The target is barstar, the barnase inhibitor: MDERREAIEIDLSAVTTPGELHTVLASALGFPDFYGRNWAAFWDAITGLVEMPRRLRLVGWAGFAAQLPDEARHLRGCLADALTQFPEWSAAVEAVEPSTAPDDGGW

The starting antibody Fv, with each chain numbered sequentially and its residues marked H: (heavy) or L: (light) to distinguish them from the target's: VH: QVQLQQWGAGLLKPSETLSLTCAVYGGSFSYDYWSWIRQPPGKGLEWIGEIYANGSANYNPSLKSRVTMSVDTSKNQFSLKVSSVTAADTAVYFCARSEFLTEALDVWGKGTTVTVSS VL: QSVLTQPPSASGTPGQRVSISCSGSSSNIGGNNVWWYQQLPGTAPKLLIFNNNKRPSGVPDRFSGSKSGTSASLAISGLRSEDEADYYCAAWDDSLSSWVFGTGTKVTVL

The two are predicted to dock like this:
Amino acid sequence: MDERREAIEIDLSAVTTPGELHTVLASALGFPDFYGRNWAAFWDAITGLVEMPRRLRLVGWAGFAAQLPDEARHLRGCLADALTQFPEWSAAVEAVEPSTAPDDGGW
Amino acid sequence: QVQLQQWGAGLLKPSETLSLTCAVYGGSFSYDYWSWIRQPPGKGLEWIGEIYANGSANYNPSLKSRVTMSVDTSKNQFSLKVSSVTAADTAVYFCARSEFLTEALDVWGKGTTVTVSS
Amino acid sequence: QSVLTQPPSASGTPGQRVSISCSGSSSNIGGNNVWWYQQLPGTAPKLLIFNNNKRPSGVPDRFSGSKSGTSASLAISGLRSEDEADYYCAAWDDSLSSWVFGTGTKVTVL
């Protein structure tokens, strides 16, 4: 049994720029103030600087991925590589959509 | 454990609309992207597009003007329509799961042969 | 015209090593990961390699992938008759905003 947080939600629905993305990730996951705000720094943080939750929920994924497709791929790539290389300490990741917001995803 | 079963009409005339459906069994429909890929006779693979459970879709730009994908979350199904078909649309059509994190097409349907005659 | 170019064929005898190249550009392989798919005759493709060099469960370790610059390579060591298939690389292309597949390589076991 580990003592990590069971789940963290990260709300991506208001993210419109790469800078905003890194701010939201750093705040939600508790990255240190020296966080370099790039994908190499993100890798270092999630594999060596913070204790990742058992589950990571990415809220508003579809809208975020449509708006920032390159950033969405980099984020998924880092999370996938971490889970593959360090499965016992990395988060299981899921995408979640707001269920009641008719303008957010065309549902 | 995830399994895909696909179906649809296999013989079409030029200008008709191709319609295919793929059902998802043994896994969560809500987490992954659901893809269509086609393979003309004796040729390679071509990505058609992908759709997420909320209906958000990405299409191959070369096909985008004629392609529509949809989901029915109550049935765990996703569908492909290709309008105004020609002989160039003759192919085996596969549905597949694009795994959310790795983006790998790690589960495939058996394929549906579609022939566009004249 | 194909975005990812592969040799149309490759061959070897049982036990030999066969390599398949996949040539792309900075907008696809240069900035993105590479996937490989195996398609046995008359079947759907099967995932062989993801994220450049990772094998899913059930894929033998004689299959290996690598990536350098704008090119990728799949190697099959210890070639066996059941490896006779078509092999496709794949990558996301940033400029096209699309998945692209390689032209395909038919591997023949002599």

All structures and binding outcomes here are predicted, not measured.

## Design 1

Does H:S56F undermine what the starting design, the first incumbent, does well against barstar?

Result: Yes, predicted binding suffers. H:S56 in CDR-H2 has no stable contact to lose, and the variant cannot be placed reliably, so contacts do not explain the drop.

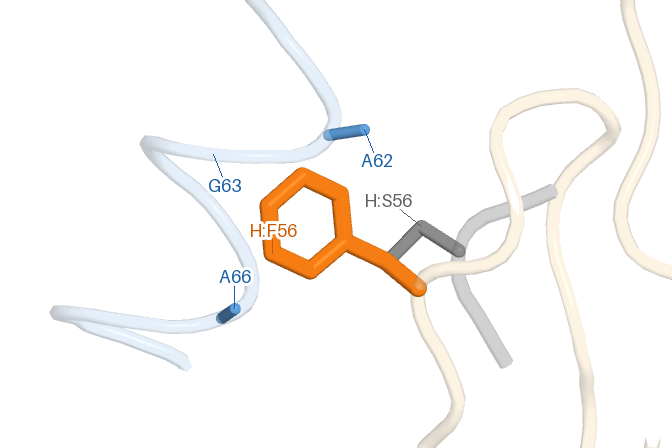
H:S56F near A62, G63 and A66, with the old side chain gray, the new one orange and target residues blue. Only one of the repeated predictions is pictured each time, with dashes for its possible hydrogen bonds; the text follows the consensus of the predictions, so the two can differ.

## Design 2

How should the variant with H:A53T, H:S56V and H:T102R rank against the incumbent?

Result: Below it in predicted binding. Originally H:A53 grazes W107 and H:T102 grazes A80. The variant's position is uncertain; larger or branched side chains may crowd these margins.

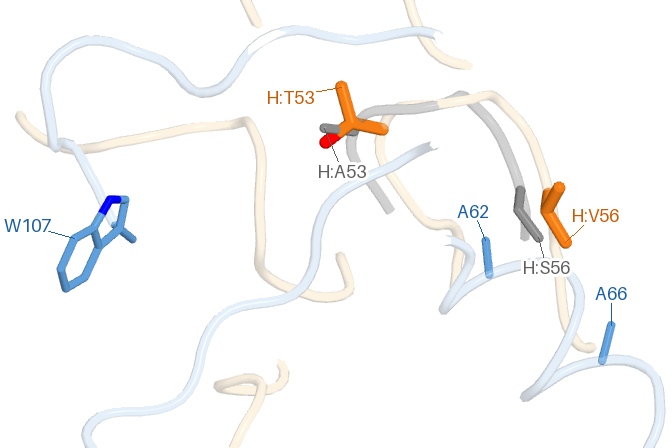
H:S56V and H:A53T near A62, A66 and W107.

## Design 3

Do H:Y31F and H:E103P affect how the antibody binds?

Result: They seem to: modelled binding weakens. H:Y31 originally rests against E94, while H:E103 in CDR-H3 forms salt bridges with R73 and R76. No dependable structure emerges, but proline cannot pair with these arginines and may distort the loop.

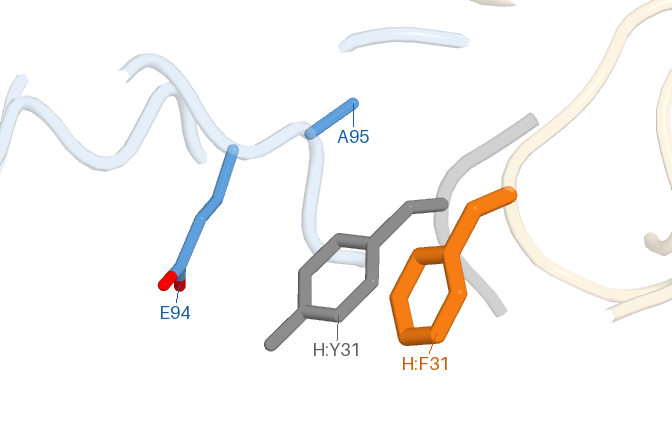
H:Y31F beside E94 and A95.

## Design 4

Does the variant with H:T102W and H:E103W gain or lose affinity?

Result: It loses predicted affinity, and its placement is unclear. Tryptophan cannot keep the H:E103 salt bridges, and adjacent large rings may fit poorly against the target helix.

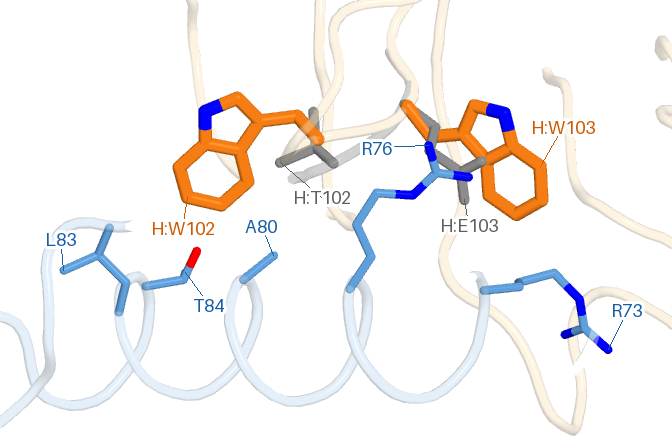
H:E103W and H:T102W near R73, R76 and A80.

## Design 5

How would H:Y52F, H:N54Y and H:L101W change engagement with barstar?

Result: They weaken predicted engagement. In the incumbent, H:Y52 touches A62, H:N54 skims A62 and W107, and H:L101 nestles among R76, L79, A80 and V93. Tryptophan might overfill that space, but the new contacts are unresolved and any of the replacements could be responsible.

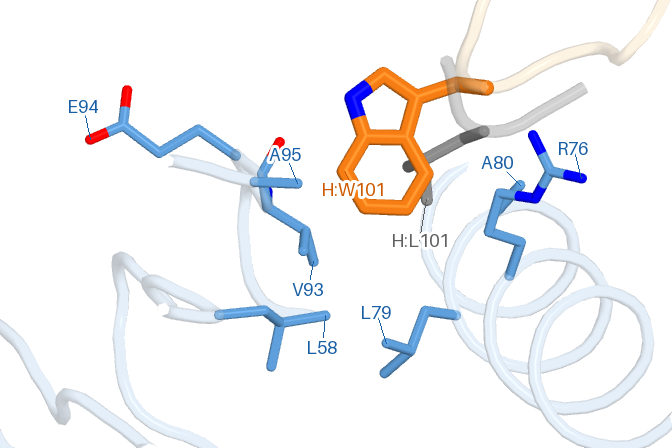
H:L101W among R76, L79, A80 and V93.

## Design 6

Do H:N54Y and L:W92Q undermine what the incumbent does well?

Result: Yes, computed binding declines, with no clear bound arrangement. L:W92 in CDR-L3 originally lies against R73. Aromatic rings suit arginine's flat, charged end, so losing this one may hurt, though H:N54Y could also contribute.

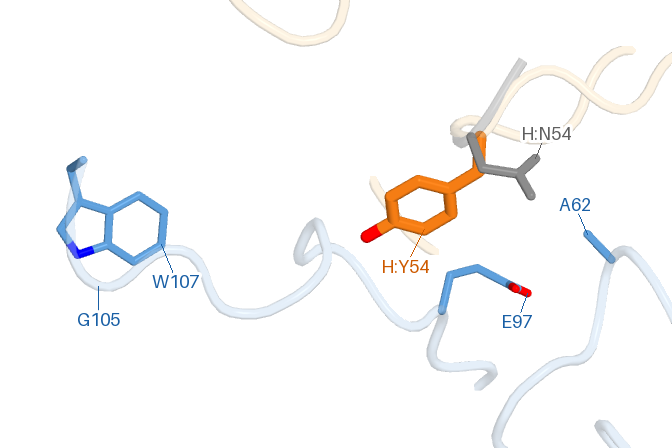
H:N54Y near A62, E97 and W107.

## Design 7

Where should the variant with H:E103W and L:N32E rank?

Result: Below the incumbent in predicted binding. L:N32 in CDR-L1 has no consistent partner, so losing the H:E103 interactions with R73 and R76 seems the likelier cause, although the variant's structure is too uncertain to confirm it.

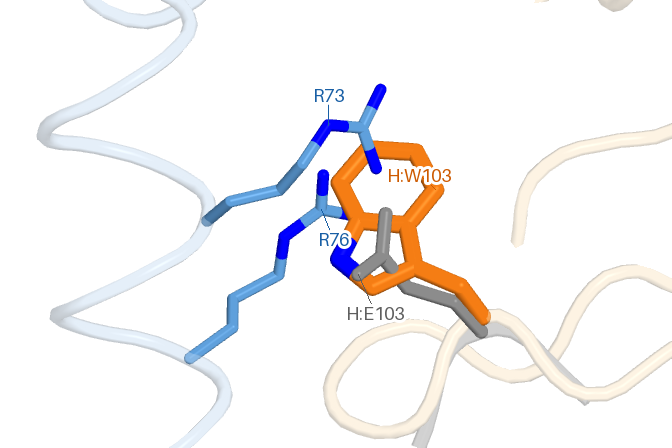
H:E103W overlaid on the earlier design's pose, beside R73 and R76.

## Design 8

Does H:Y52R affect binding?

Result: It seems to: predicted binding weakens, and no reliable placement emerges. The CDR-H2 tyrosine sits against A62, a small nonpolar surface that probably suits a ring better than a flexible, charged side chain.

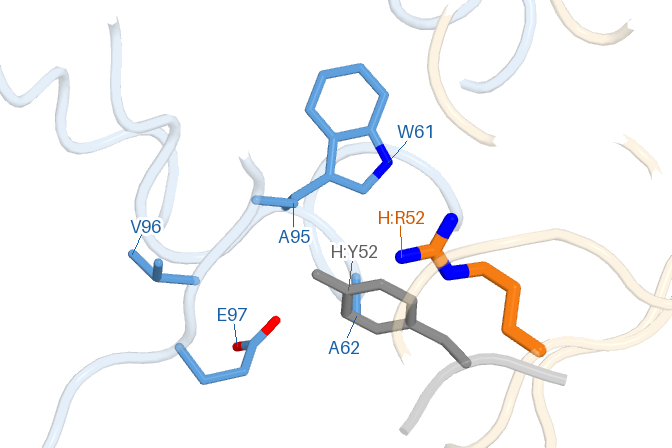
H:Y52R near W61, A62 and E97.

## Design 9

Does the L:K54Q variant gain or lose affinity?

Result: It gains greatly in predicted affinity and becomes the incumbent. This CDR-L2 position touches T84 as either lysine or glutamine, but the antibody shifts on the target. H:Y33 now lies against R76 and hydrogen-bonds to it, and H:Y52 hydrogen-bonds to W61. Meanwhile H:Y31 leaves E94, and H:L101 leaves R76 and L79. Removing the charge may allow better overall seating, since the local contact alone does not explain the gain.

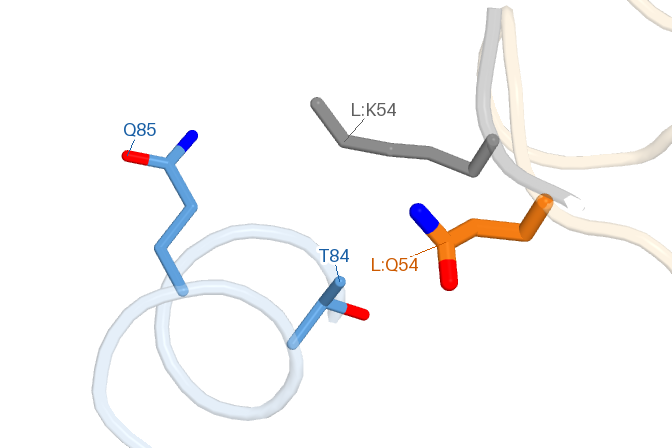
L:K54Q beside T84 and Q85.

## Design 10

How would H:Y52V, H:N58W and H:E103Y change engagement?

Result: They sharply weaken modelled engagement, leaving the new contacts uncertain. H:N58 only brushes P69 and R73, but H:Y52 hydrogen-bonds to W61 and covers W61, A62 and A65. Valine lacks that reach and hydroxyl, and losing the H:E103 salt bridges may add to the cost.

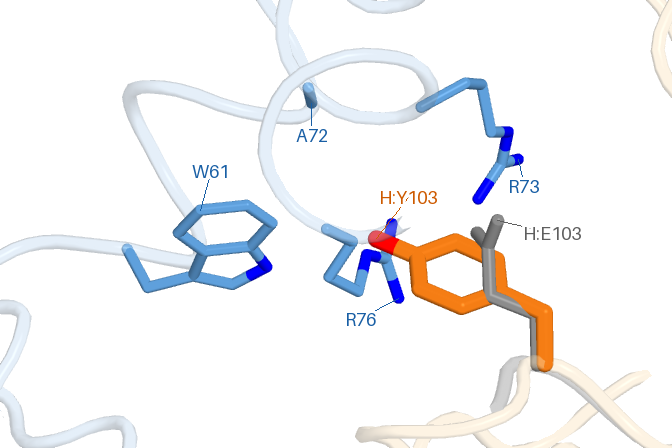
H:E103Y overlaid on the earlier design's pose, near W61, R73 and R76.

## Design 11

Do L:N33Y and L:S97G undermine the incumbent's strengths?

Result: Yes, predicted binding falls steeply. In the incumbent, L:N33 hydrogen-bonds to D81 and L:S97 to D70. The variant has no trustworthy placement, but glycine lacks serine's hydroxyl, and tyrosine may be too long to stand in for asparagine.

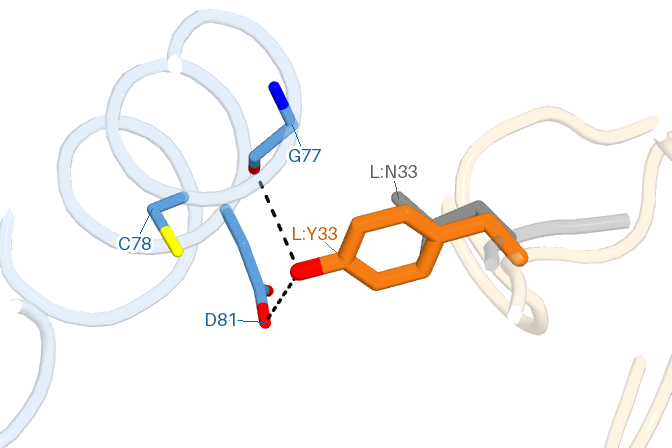
L:N33Y near G77, C78 and D81.

## Design 12

How should the variant with H:N58V and L:N51Q rank?

Result: Far above the incumbent in predicted binding, so both replacements carry forward. H:V58 settles against A66. Where L:N51 only grazes A80 and D81, L:Q51 rests on A80 and hydrogen-bonds to its backbone, as well as to D81 and T84. Glutamine's extra length plausibly brings the amide within reach, though neither replacement is tested alone.

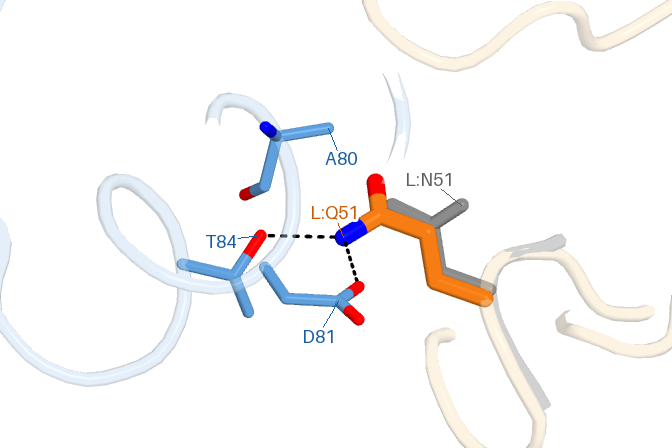
L:N51Q beside A80, D81 and T84.

## Design 13

Do H:Y33E, L:N32F and L:W99V affect binding?

Result: They seem to: predicted binding improves, making this the incumbent. H:E33 in CDR-H1 trades tyrosine's hydrogen bond and packing with R76 for a salt bridge. L:F32 lies against R73 and H74, where asparagine merely skims H74, while L:V99 gives up most of tryptophan's contact with R73.

Elsewhere, H:E103 gains packing against R73, and H:Y52 loses a hydrogen bond to R76. L:D94 loses its hydrogen bond to H74 but now touches D70 without the close approach of like charges. Better charge matching and the new ring may together outweigh the losses.

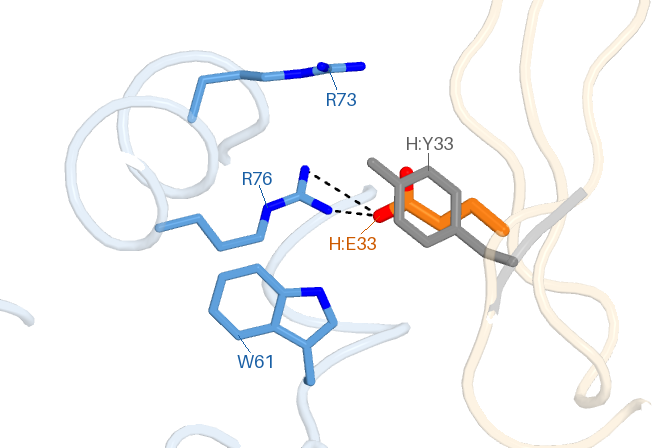
H:Y33E near W61, R73 and R76.

## Design 14

Does the H:N54T variant gain or lose affinity?

Result: Neither; predicted affinity is about the same, and the incumbent stays. A hydrogen bond to E97 gives way to packing against A62 and E97, apparently an even trade.

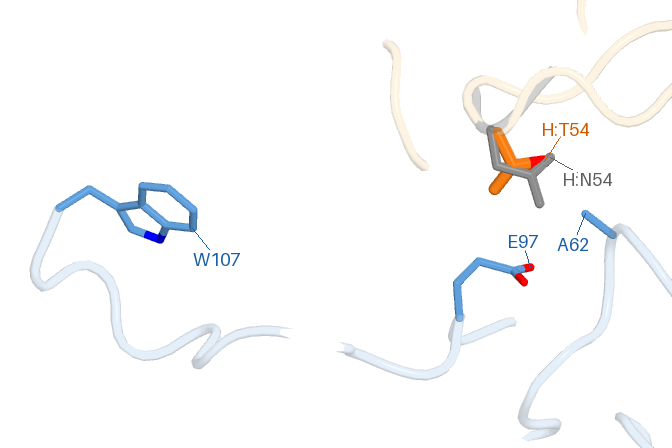
H:N54T near A62, E97 and W107.

## Design 15

How would H:L101V change engagement?

Result: It leaves modelled engagement essentially unchanged and is not kept. Leucine reaches R76, A80 and V93, whereas the shorter valine retains only A80, suggesting that the extra reach adds little.

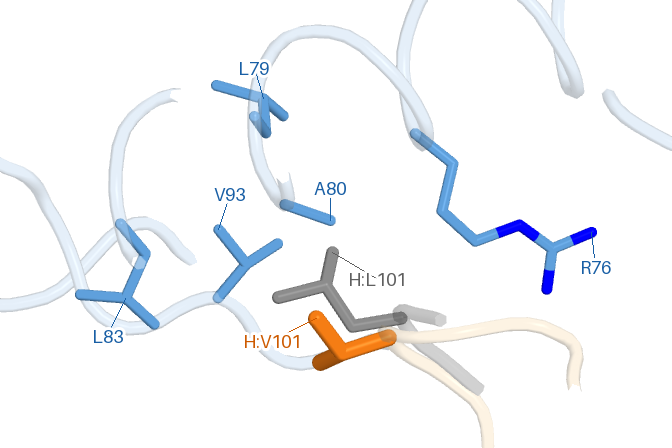
H:L101V among R76, A80 and V93.

## Design 16

Do H:N54D and H:E103Q undermine what the incumbent does well?

Result: No, predicted binding keeps pace, though the incumbent stays. H:D54 puts a negative charge near E97 in place of a hydrogen bond. H:Q103 still lies against R73 and R76, with hydrogen bonds replacing salt bridges. In this setting, a neutral polar partner of similar shape appears sufficient.

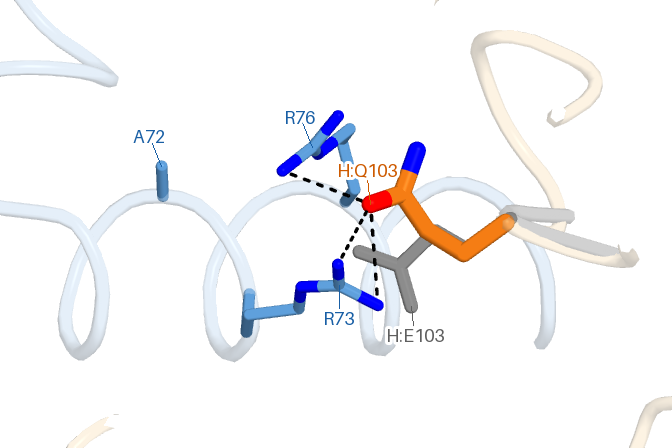
H:E103Q beside A72, R73 and R76.

## Design 17

Where should the variant with H:E33D, H:A53Y and H:L101I rank?

Result: Level with the incumbent in predicted binding, so it is not adopted. H:D33 keeps the R76 salt bridge, H:I101 keeps leucine's partners, and H:Y53 reaches E97, which alanine does not. H:Y52 trades its W61 contacts for A66, H:S56 swaps packing against A62 for a hydrogen bond to its backbone, and H:F100 gains V93. These changes seem to balance.

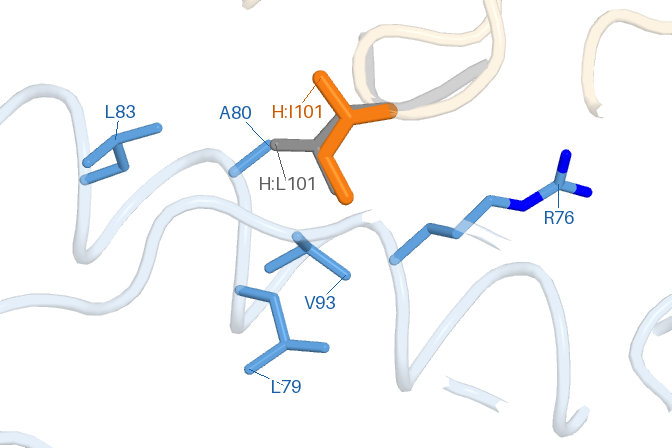
H:L101I among R76, A80 and V93.

## What the predictions favor

Design 13 is the best overall, far ahead of the start in predicted binding. It carries H:Y33E, H:N58V, L:N32F, L:N51Q, L:K54Q and L:W99V.

Its sequence: VH: QVQLQQWGAGLLKPSETLSLTCAVYGGSFSYDEWSWIRQPPGKGLEWIGEIYANGSAVYNPSLKSRVTMSVDTSKNQFSLKVSSVTAADTAVYFCARSEFLTEALDVWGKGTTVTVSS VL: QSVLTQPPSASGTPGQRVSISCSGSSSNIGGFNVWWYQQLPGTAPKLLIFQNNQRPSGVPDRFSGSKSGTSASLAISGLRSEDEADYYCAAWDDSLSSVVFGTGTKVTVL

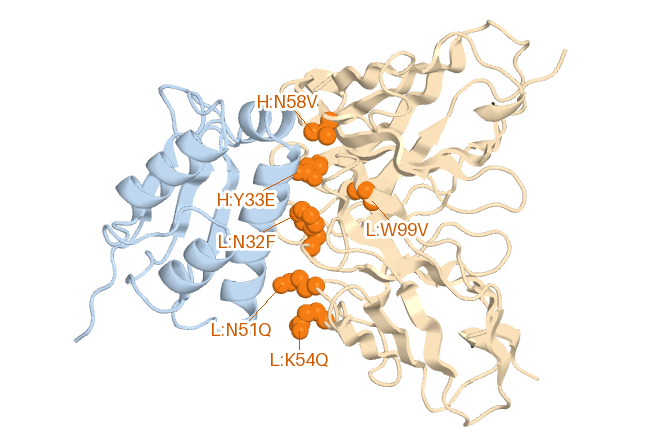
The final complex, with barstar pale blue, the antibody pale orange and side chains that differ from the start as orange spheres.

The predictions favor surrounding R73 and R76 with acidic and aromatic side chains. H:E33, H:E50 and H:E103 supply salt bridges, while H:F100, L:F32 and L:W92 supply rings. Aspartate at H:33 and glutamine at H:103 appear tolerated. Nearby, the models favor tyrosine at H:52 against W61, A62 and A65, and an aliphatic residue at H:101 against A80, whether leucine, isoleucine or valine.

On the light chain, they favor neutral polar groups: glutamines at L:51 and L:54 along the stretch from A80 to T84, L:N33 for D81, and L:S97 for D70. L:K54Q is the only large predicted gain traceable to a single replacement.

The predictions argue against phenylalanine at H:56 and arginine at H:52. Less certainly, because these come only in combinations, they disfavor proline or large rings at H:103, bulky replacements at H:101 and H:102, and removing the light chain's hydrogen bonds to D70 and D81.